The starting design is a nanobody that rests its CDR3 on the tail terminator from Rothia, across a patch where a helix meets nearby strands and loops.

Target sequence: MTPQVGSGMLHAPDVFAALRKEVKSLWGSPVYVAEPPNPRPDGVFAVFTPSGGAEGSPAHGQRAFIADVWGSTAQDAYNAAEELRGALRSIVNQEVLVSVGKPVLVYGVDPVGGVVWMPDPDDKIPRFRMNFTVTYRNTWIDQL

Starting nanobody: EVQLVESGGGLVQAGGSLRLSCVASGIISSDDDMAWYRQPPGNERDWVATIEGGKIKYADSVKGRFTVSRDNAKNTLYLQMNSLEPEDTATYYCWDIDYGIWGQGTLVTVSS

Here is the predicted structure of the unmutated complex.
Amino acid sequence: MTPQVGSGMLHAPDVFAALRKEVKSLWGSPVYVAEPPNPRPDGVFAVFTPSGGAEGSPAHGQRAFIADVWGSTAQDAYNAAEELRGALRSIVNQEVLVSVGKPVLVYGVDPVGGVVWMPDPDDKIPRFRMNFTVTYRNTWIDQL
Amino acid sequence: EVQLVESGGGLVQAGGSLRLSCVASGIISSDDDMAWYRQPPGNERDWVATIEGGKIKYADSVKGRFTVSRDNAKNTLYLQMNSLEPEDTATYYCWDIDYGIWGQGTLVTVSS
């Protein structure tokens, strides 16, 4: 038996990289982890910010994160946030790739609370904030 | 863990060339979305180039002069900079967009 080689333990940054890549495809607008680029993109974009969480169990990881969504108008930002919420909720028992040969098994992405109006303080740029937990298998998937 | 280290910066005369490297630990460079940015002294960080899904895009100010490439065997992203101008003077950063990680930067100084 020749299992997939690596650390054996999947870490939270791998999960967020995988989520970003999958959601960018599903949602269709730019997605970043930790911070946006400077200068920021025009129009709709999102930033995922890890916000904590515990290991959960020996077999499962669970991490909290914030998803902030910006838009040109409050309506654009709100509509985009609701679409992003739907895209994240659609990731159920799904292998999501960080990169070629690095699958992450995501059991689910669950919202915590609602979509909250939280304009960017610098420019009053419309922004909505959402909170989620992601539950995932905390070891790499054997693809052999 | 993903870590990025830029190198290859230095002092060069206008019209010259430099090749910057961004060595990544744990990255298989065929898939990660990556970018080069630069920060001129006293100014904001400017976008230089992005490689995403095998497509490479360049800022207009560097198009035709700069080339991005990857070496999977070395886990290295390169920025070949030709026909350098004093306006290219900046600290150059690589950015792994998938992980949200920036390198420490490498200084390029182009003298007239």

Residues are numbered sequentially along each chain, not by an antibody scheme. Structures and binding changes alike are computed predictions, not laboratory measurements.

Three binder carboxylates face basic residues on the target helix: D33 pairs with R20 and K24, E52 with K24, and D98 with R20 and K21. Binder Y99 lies against target P13, D14, A17 and V98 and hydrogen bonds to D14. Binder I97 touches target R20 and Y32, while W95 spans target Y32 and P37. From the framework, Y37, E44 and W102 reach the target loop at P37, N38 and E35, respectively. Each mutant of the binder is built on, and compared with, the best design so far, called the reference.

The first mutant combines D to L at position 31 with Y to D at position 99. It ranks far lower and cannot be placed reliably on the target. Binder D31 has no steady partner, so suspicion falls on position 99, where the edit removes a well-packed ring and would bring a negative charge near target D14.

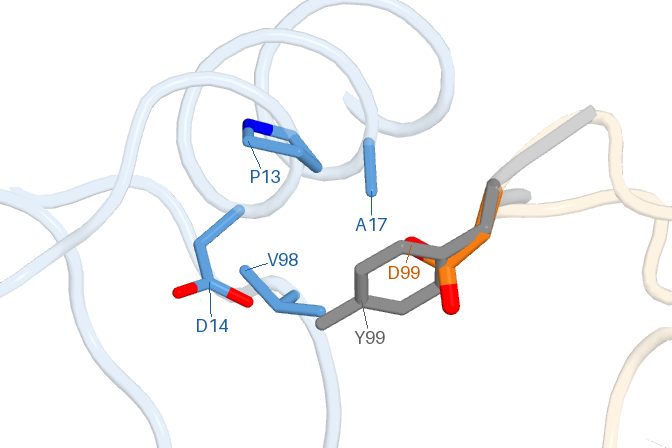
Y to D at position 99, overlaid on the reference pose by target P13, D14, A17 and V98, with the old side chain gray, the new one orange and target residues blue. Dashes in these pictures mark polar contacts in a single prediction; the text counts only contacts that most of the models share.

Changing S to F at position 30 and D to K at position 98 is expected to reduce affinity sharply. No dependable binding mode emerges. Binder S30 has no regular contact to lose, whereas D98 pairs with target R20 and K21, which would probably repel a lysine.

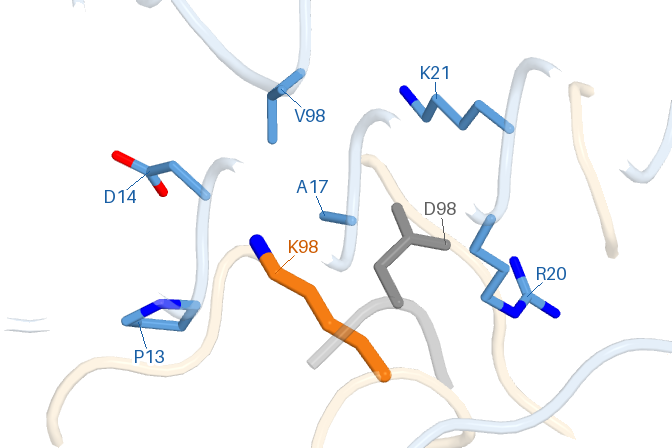
D to K at position 98, with target residues including A17, R20 and K21.

With D to T at position 31, the mutant ranks higher and becomes the reference. Neither side chain holds a steady contact, but the neighbours gain some: binder S29 hydrogen bonds to target D14, S30 meets target V98, and D32 hydrogen bonds to target S99. Binder D33 loses its salt bridge to target K24. The benefit appears indirect, perhaps because removing one of three consecutive aspartates lets CDR1 settle against the target.

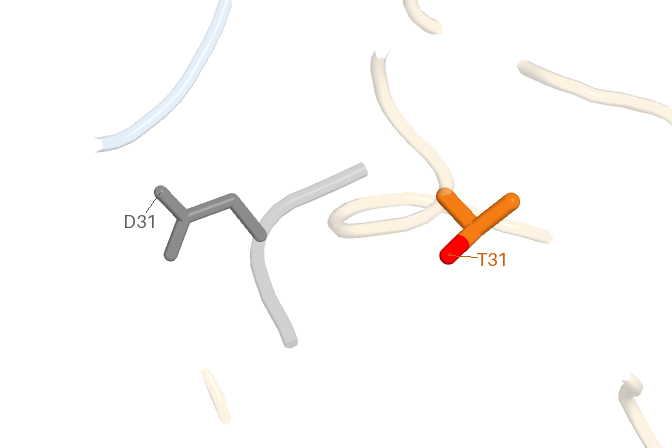
D to T at position 31, with the old binder overlaid on the new pose and no target residue near enough to draw.

W to I at position 95 ranks far lower. The indole lies against target Y32 and P37, and with isoleucine the binder's placement becomes uncertain. A short, branched side chain probably cannot cover the same surface, although it too is hydrophobic.

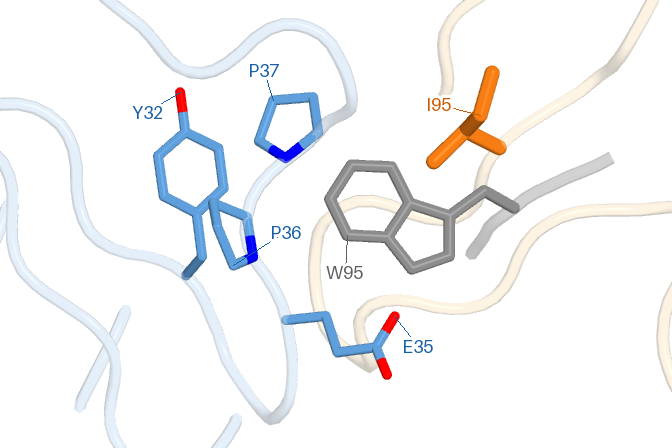
W to I at position 95, beside target Y32, E35, P36 and P37.

The edit D to E at position 32 is expected to reduce affinity. Glutamate keeps the salt bridge to target K21 but loses the hydrogen bond to S99. Binder S29 and S30 also release target D14 and V98, while Y37 picks up target N38. Since the charge is unchanged, the extra methylene seems to upset the fit of CDR1.

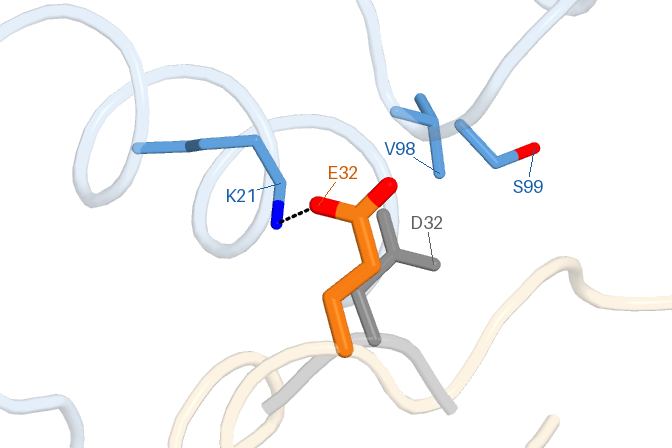
D to E at position 32, with target K21, V98 and S99.

A mutant carrying I to Y at position 97 and Y to V at position 99 ranks much lower, with no trustworthy pose. Tyrosine may be too bulky where I97 meets target Y32. Valine lacks both the broad ring of Y99 and a hydroxyl to offer target D14. Either edit could be responsible.

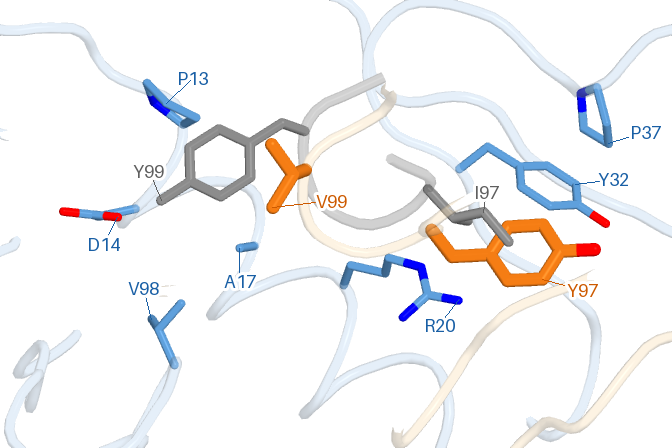
I to Y at position 97 and Y to V at position 99, with target residues including P13, D14, R20 and Y32.

Together, K to E at position 57 and W to Y at position 95 are expected to enhance affinity, and both join T31 in the reference. Position 57 has no stable target contact before or after. Y95 gives up the indole's contact with target Y32, keeps P37, adds P36 and hydrogen bonds to the backbone of E35. Binder W102 loses its own hydrogen bond to E35 but gains packing against target P37 and N38, and binder Y37 reaches target P39. A phenol plausibly suits this loop, offering a flat face to prolines and a hydroxyl to exposed backbone, though the effects of the two edits are not separated.

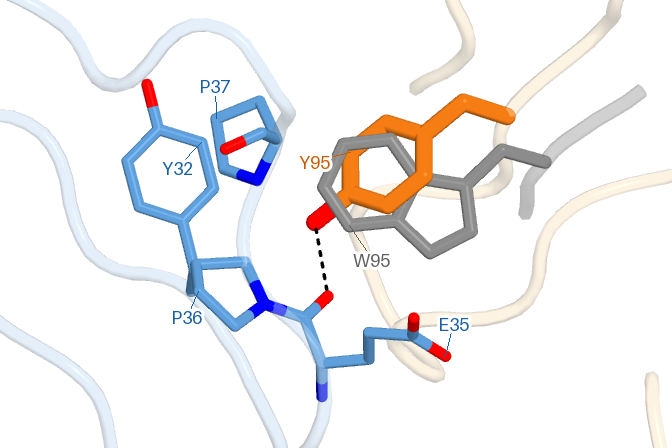
W to Y at position 95, beside target Y32, E35, P36 and P37.

Pairing E to W at position 52 with G to R at position 100 gives a far lower rank and an ill-defined complex. In the reference, E52 forms a salt bridge with target R20 and leans on K24, and tryptophan cannot supply that charge. Binder G100 only grazes target V33 and E35, but there may be little room there for arginine.

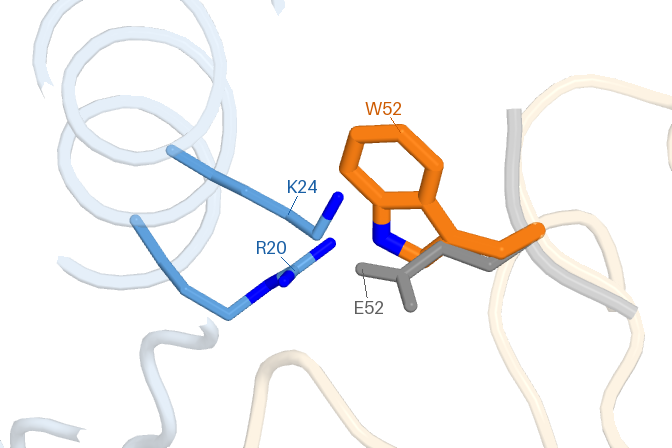
E to W at position 52, overlaid on the reference pose by target R20 and K24.

When D to N at position 32 accompanies D to W at position 98, predicted affinity falls steeply and no clear pose remains. Binder D32 now merely brushes the target, while D98 touches target A17 and pairs with R20 and K21. Losing those salt bridges is the likelier cause, though both edits remove an acid.

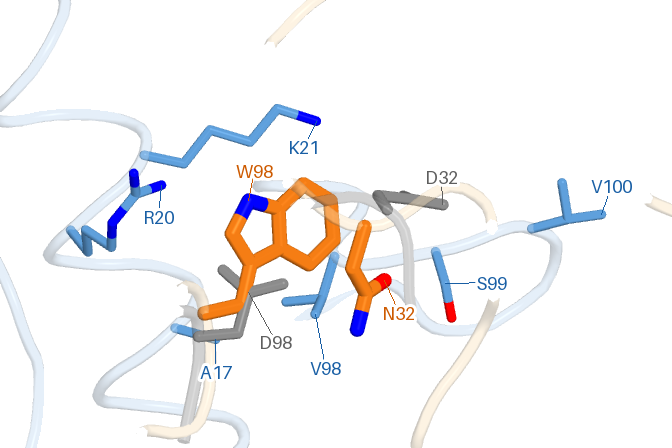
D to N at position 32 and D to W at position 98, with target residues including R20, K21 and S99.

On its own, D to Y at position 98 also ranks far lower and leaves the binding mode unresolved. This edit isolates the position. An aromatic ring is apparently no substitute for a small carboxylate beside target R20 and K21, whether because of its bulk or its lack of charge.

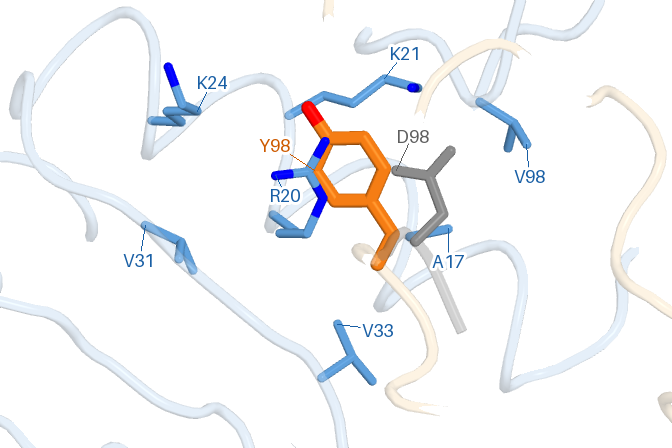
D to Y at position 98, overlaid on the reference pose near target A17, R20, K21 and K24.

The mutant with E to D at position 52 and I to M at position 97 ranks lower. The shorter acid pairs with target K24 instead of R20. Methionine preserves the packing against target R20 and Y32, and both it and binder G100 form main-chain hydrogen bonds with target V33. Binder D33 gains packing against R20, but S29 loses target D14 and W102 loses target N38. The new contacts seem not to repay the lost ones.

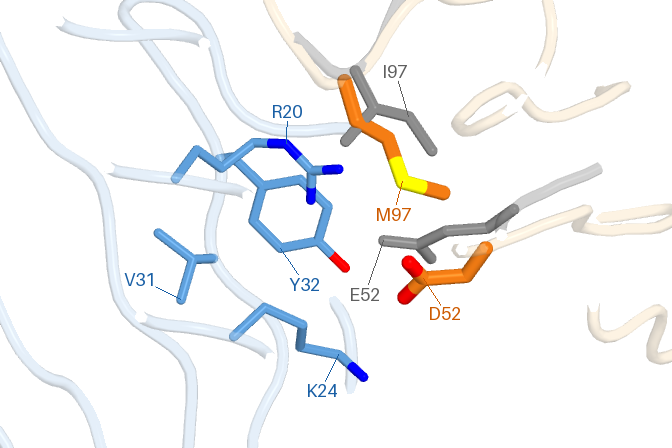
E to D at position 52 and I to M at position 97, with target R20, K24, V31 and Y32.

Y to V at position 99 with G to Y at position 100 is expected to reduce affinity greatly. The binder finds no convincing placement. A tyrosine one position along apparently cannot replace Y99 against target P13, D14 and A17, and it may itself crowd the target near V33.

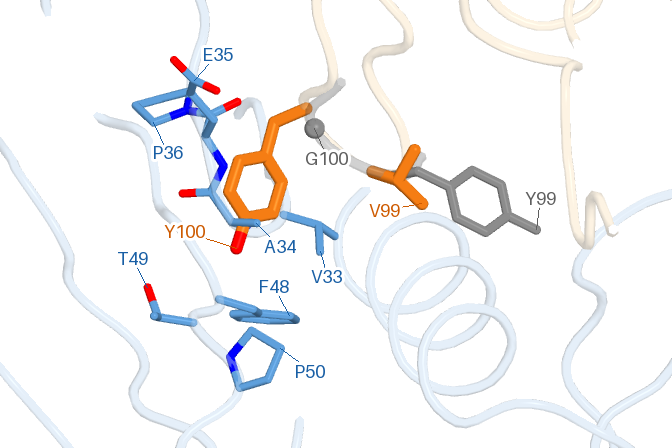
Y to V at position 99 and G to Y at position 100, overlaid on the reference pose near target V33, A34, E35 and F48.

After S to E at position 29, the mutant ranks far lower. Serine's hydrogen bond to target D14 gives way to a salt bridge with target K102. Binder Y37 gains target P37, and W102 loses target N38. Glutamate is presumably repelled by D14, and an ion pair with a flexible lysine may be poor compensation.

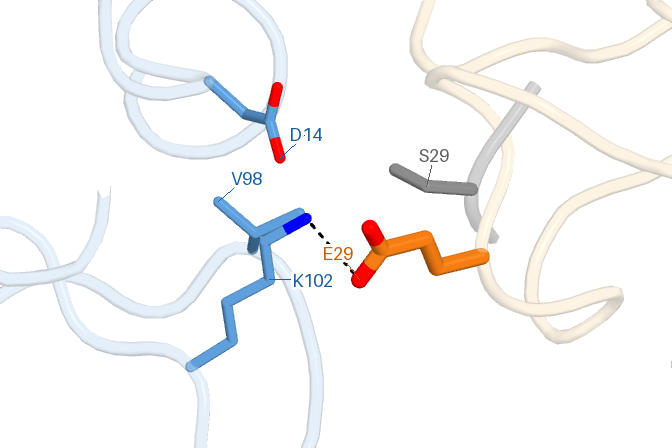
S to E at position 29, with target D14, V98 and K102.

D to N at position 98 brings a large drop in predicted affinity. The amide hydrogen bonds to target R20 and touches V98, but both salt bridges are gone. Among other adjustments, binder S29 switches from target D14 to S99, and W102 leaves target N38. Because asparagine is nearly the size of aspartate, the result points to charge as what matters here, consistent with the lysine, tryptophan and tyrosine mutants.

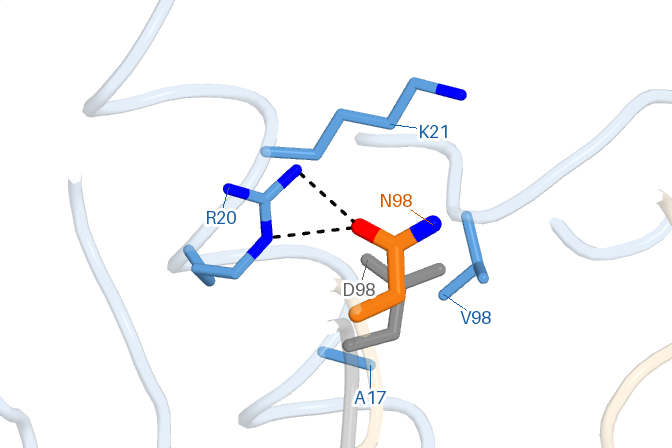
D to N at position 98, with target A17, R20, K21 and V98.

Combining S to R at position 29 with I to K at position 97 ranks much lower. Arginine forms a salt bridge with target D14 and touches V100, while lysine keeps target Y32 but loses R20. Binder D33 gains packing against R20, and G100 bonds to the backbone of target V33. These gains do not explain the fall, which may reflect the cost of a positive charge close to R20.

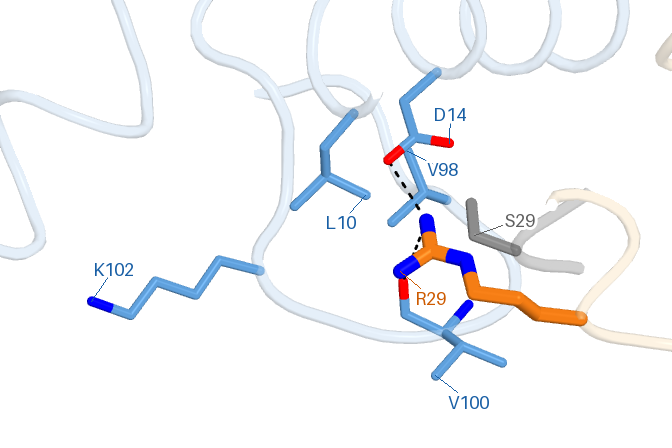
S to R at position 29, with target residues including D14, V100 and K102.

The edit D to Y at position 32 is expected to reduce affinity markedly. The ring settles against target S99 and V100, which aspartate only skims, but the hydrogen bond from binder S29 to target D14 disappears. Glutamate at position 32 costs the same bond, suggesting that larger side chains here displace CDR1.

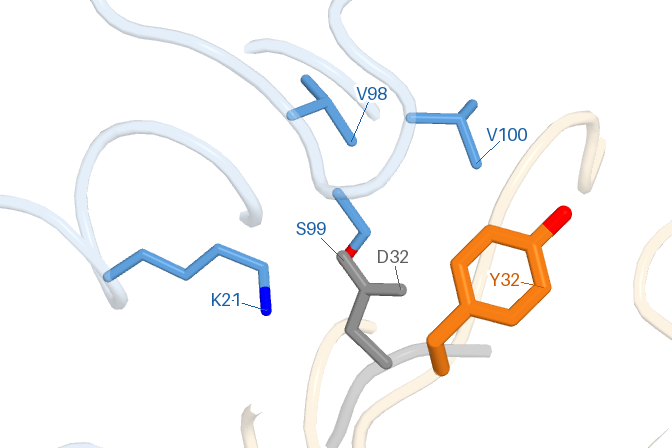
D to Y at position 32, with target K21, V98, S99 and V100.

With Y to I at position 95 and G to N at position 100, the mutant ranks far lower. Isoleucine retains none of tyrosine's hold on target E35, P36 and P37, although asparagine hydrogen bonds to the backbone of target V33. The binder shifts, making new contacts through I27, S29 and W47 while losing old ones through S29, Y37 and W102. As before, position 95 appears to need a ring.

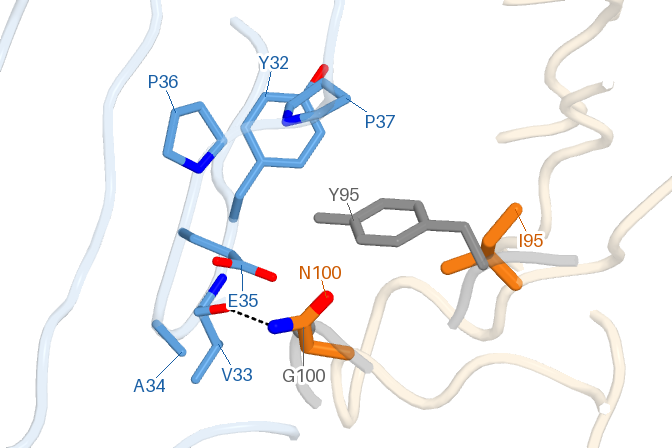
Y to I at position 95 and G to N at position 100, along target Y32 through P37.

I to F at position 27 together with G to W at position 100 ranks far lower as well. Both rings find partners: F27 meets target H11, and W100 lies against target P13, V33 and A34. However, binder Y95 loses its contacts with target E35, P36 and P37. The added bulk seems to lift an established anchor off the target.

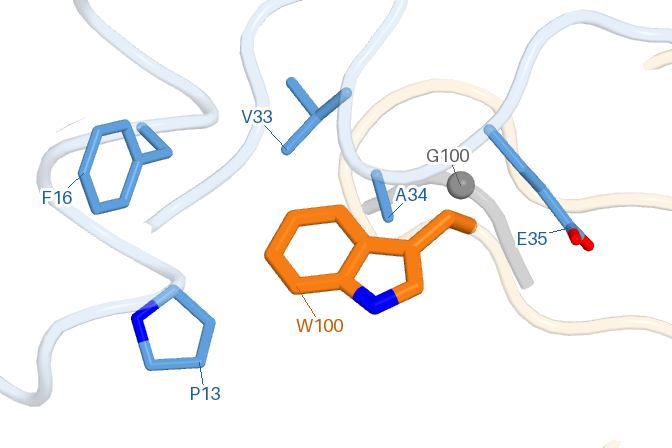
G to W at position 100, with target P13, F16, V33, A34 and E35.

The best design overall carries D to T at position 31, K to E at position 57 and W to Y at position 95. It ranks far higher than the start, and its interface is predicted with confidence.

Final nanobody: EVQLVESGGGLVQAGGSLRLSCVASGIISSTDDMAWYRQPPGNERDWVATIEGGKIEYADSVKGRFTVSRDNAKNTLYLQMNSLEPEDTATYYCYDIDYGIWGQGTLVTVSS

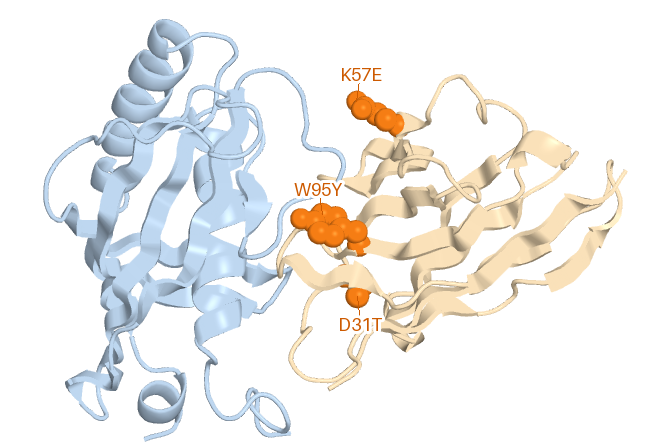
The final complex, with the target pale blue, the binder pale orange and the side chains that differ from the start as orange spheres.

Against this target, the predictions favor acids facing the basic side of the helix. The clearest case is binder D98, paired with target R20 and K21 and supported by binder D33 and E52. The target's proline-rich loop favors an aromatic residue at binder position 95, where the best design has a tyrosine that also bonds to the backbone, with framework Y37, R45 and W102 packing alongside. Binder I97 and Y99 supply nonpolar contact, and Y99 a hydrogen bond to target D14. Both appear worth keeping, as do E52 and G100, though all four are changed only in double mutants. In CDR1, the predictions favor compact polar residues: S29 to bond with target D14, T31 for its apparently indirect help, and D32 over larger side chains.

They disfavor neutralizing or reversing the charge at position 98, removing the ring at 95 or 99, and adding bulk at 29, 32 or 100, even when the larger side chain makes new contacts of its own.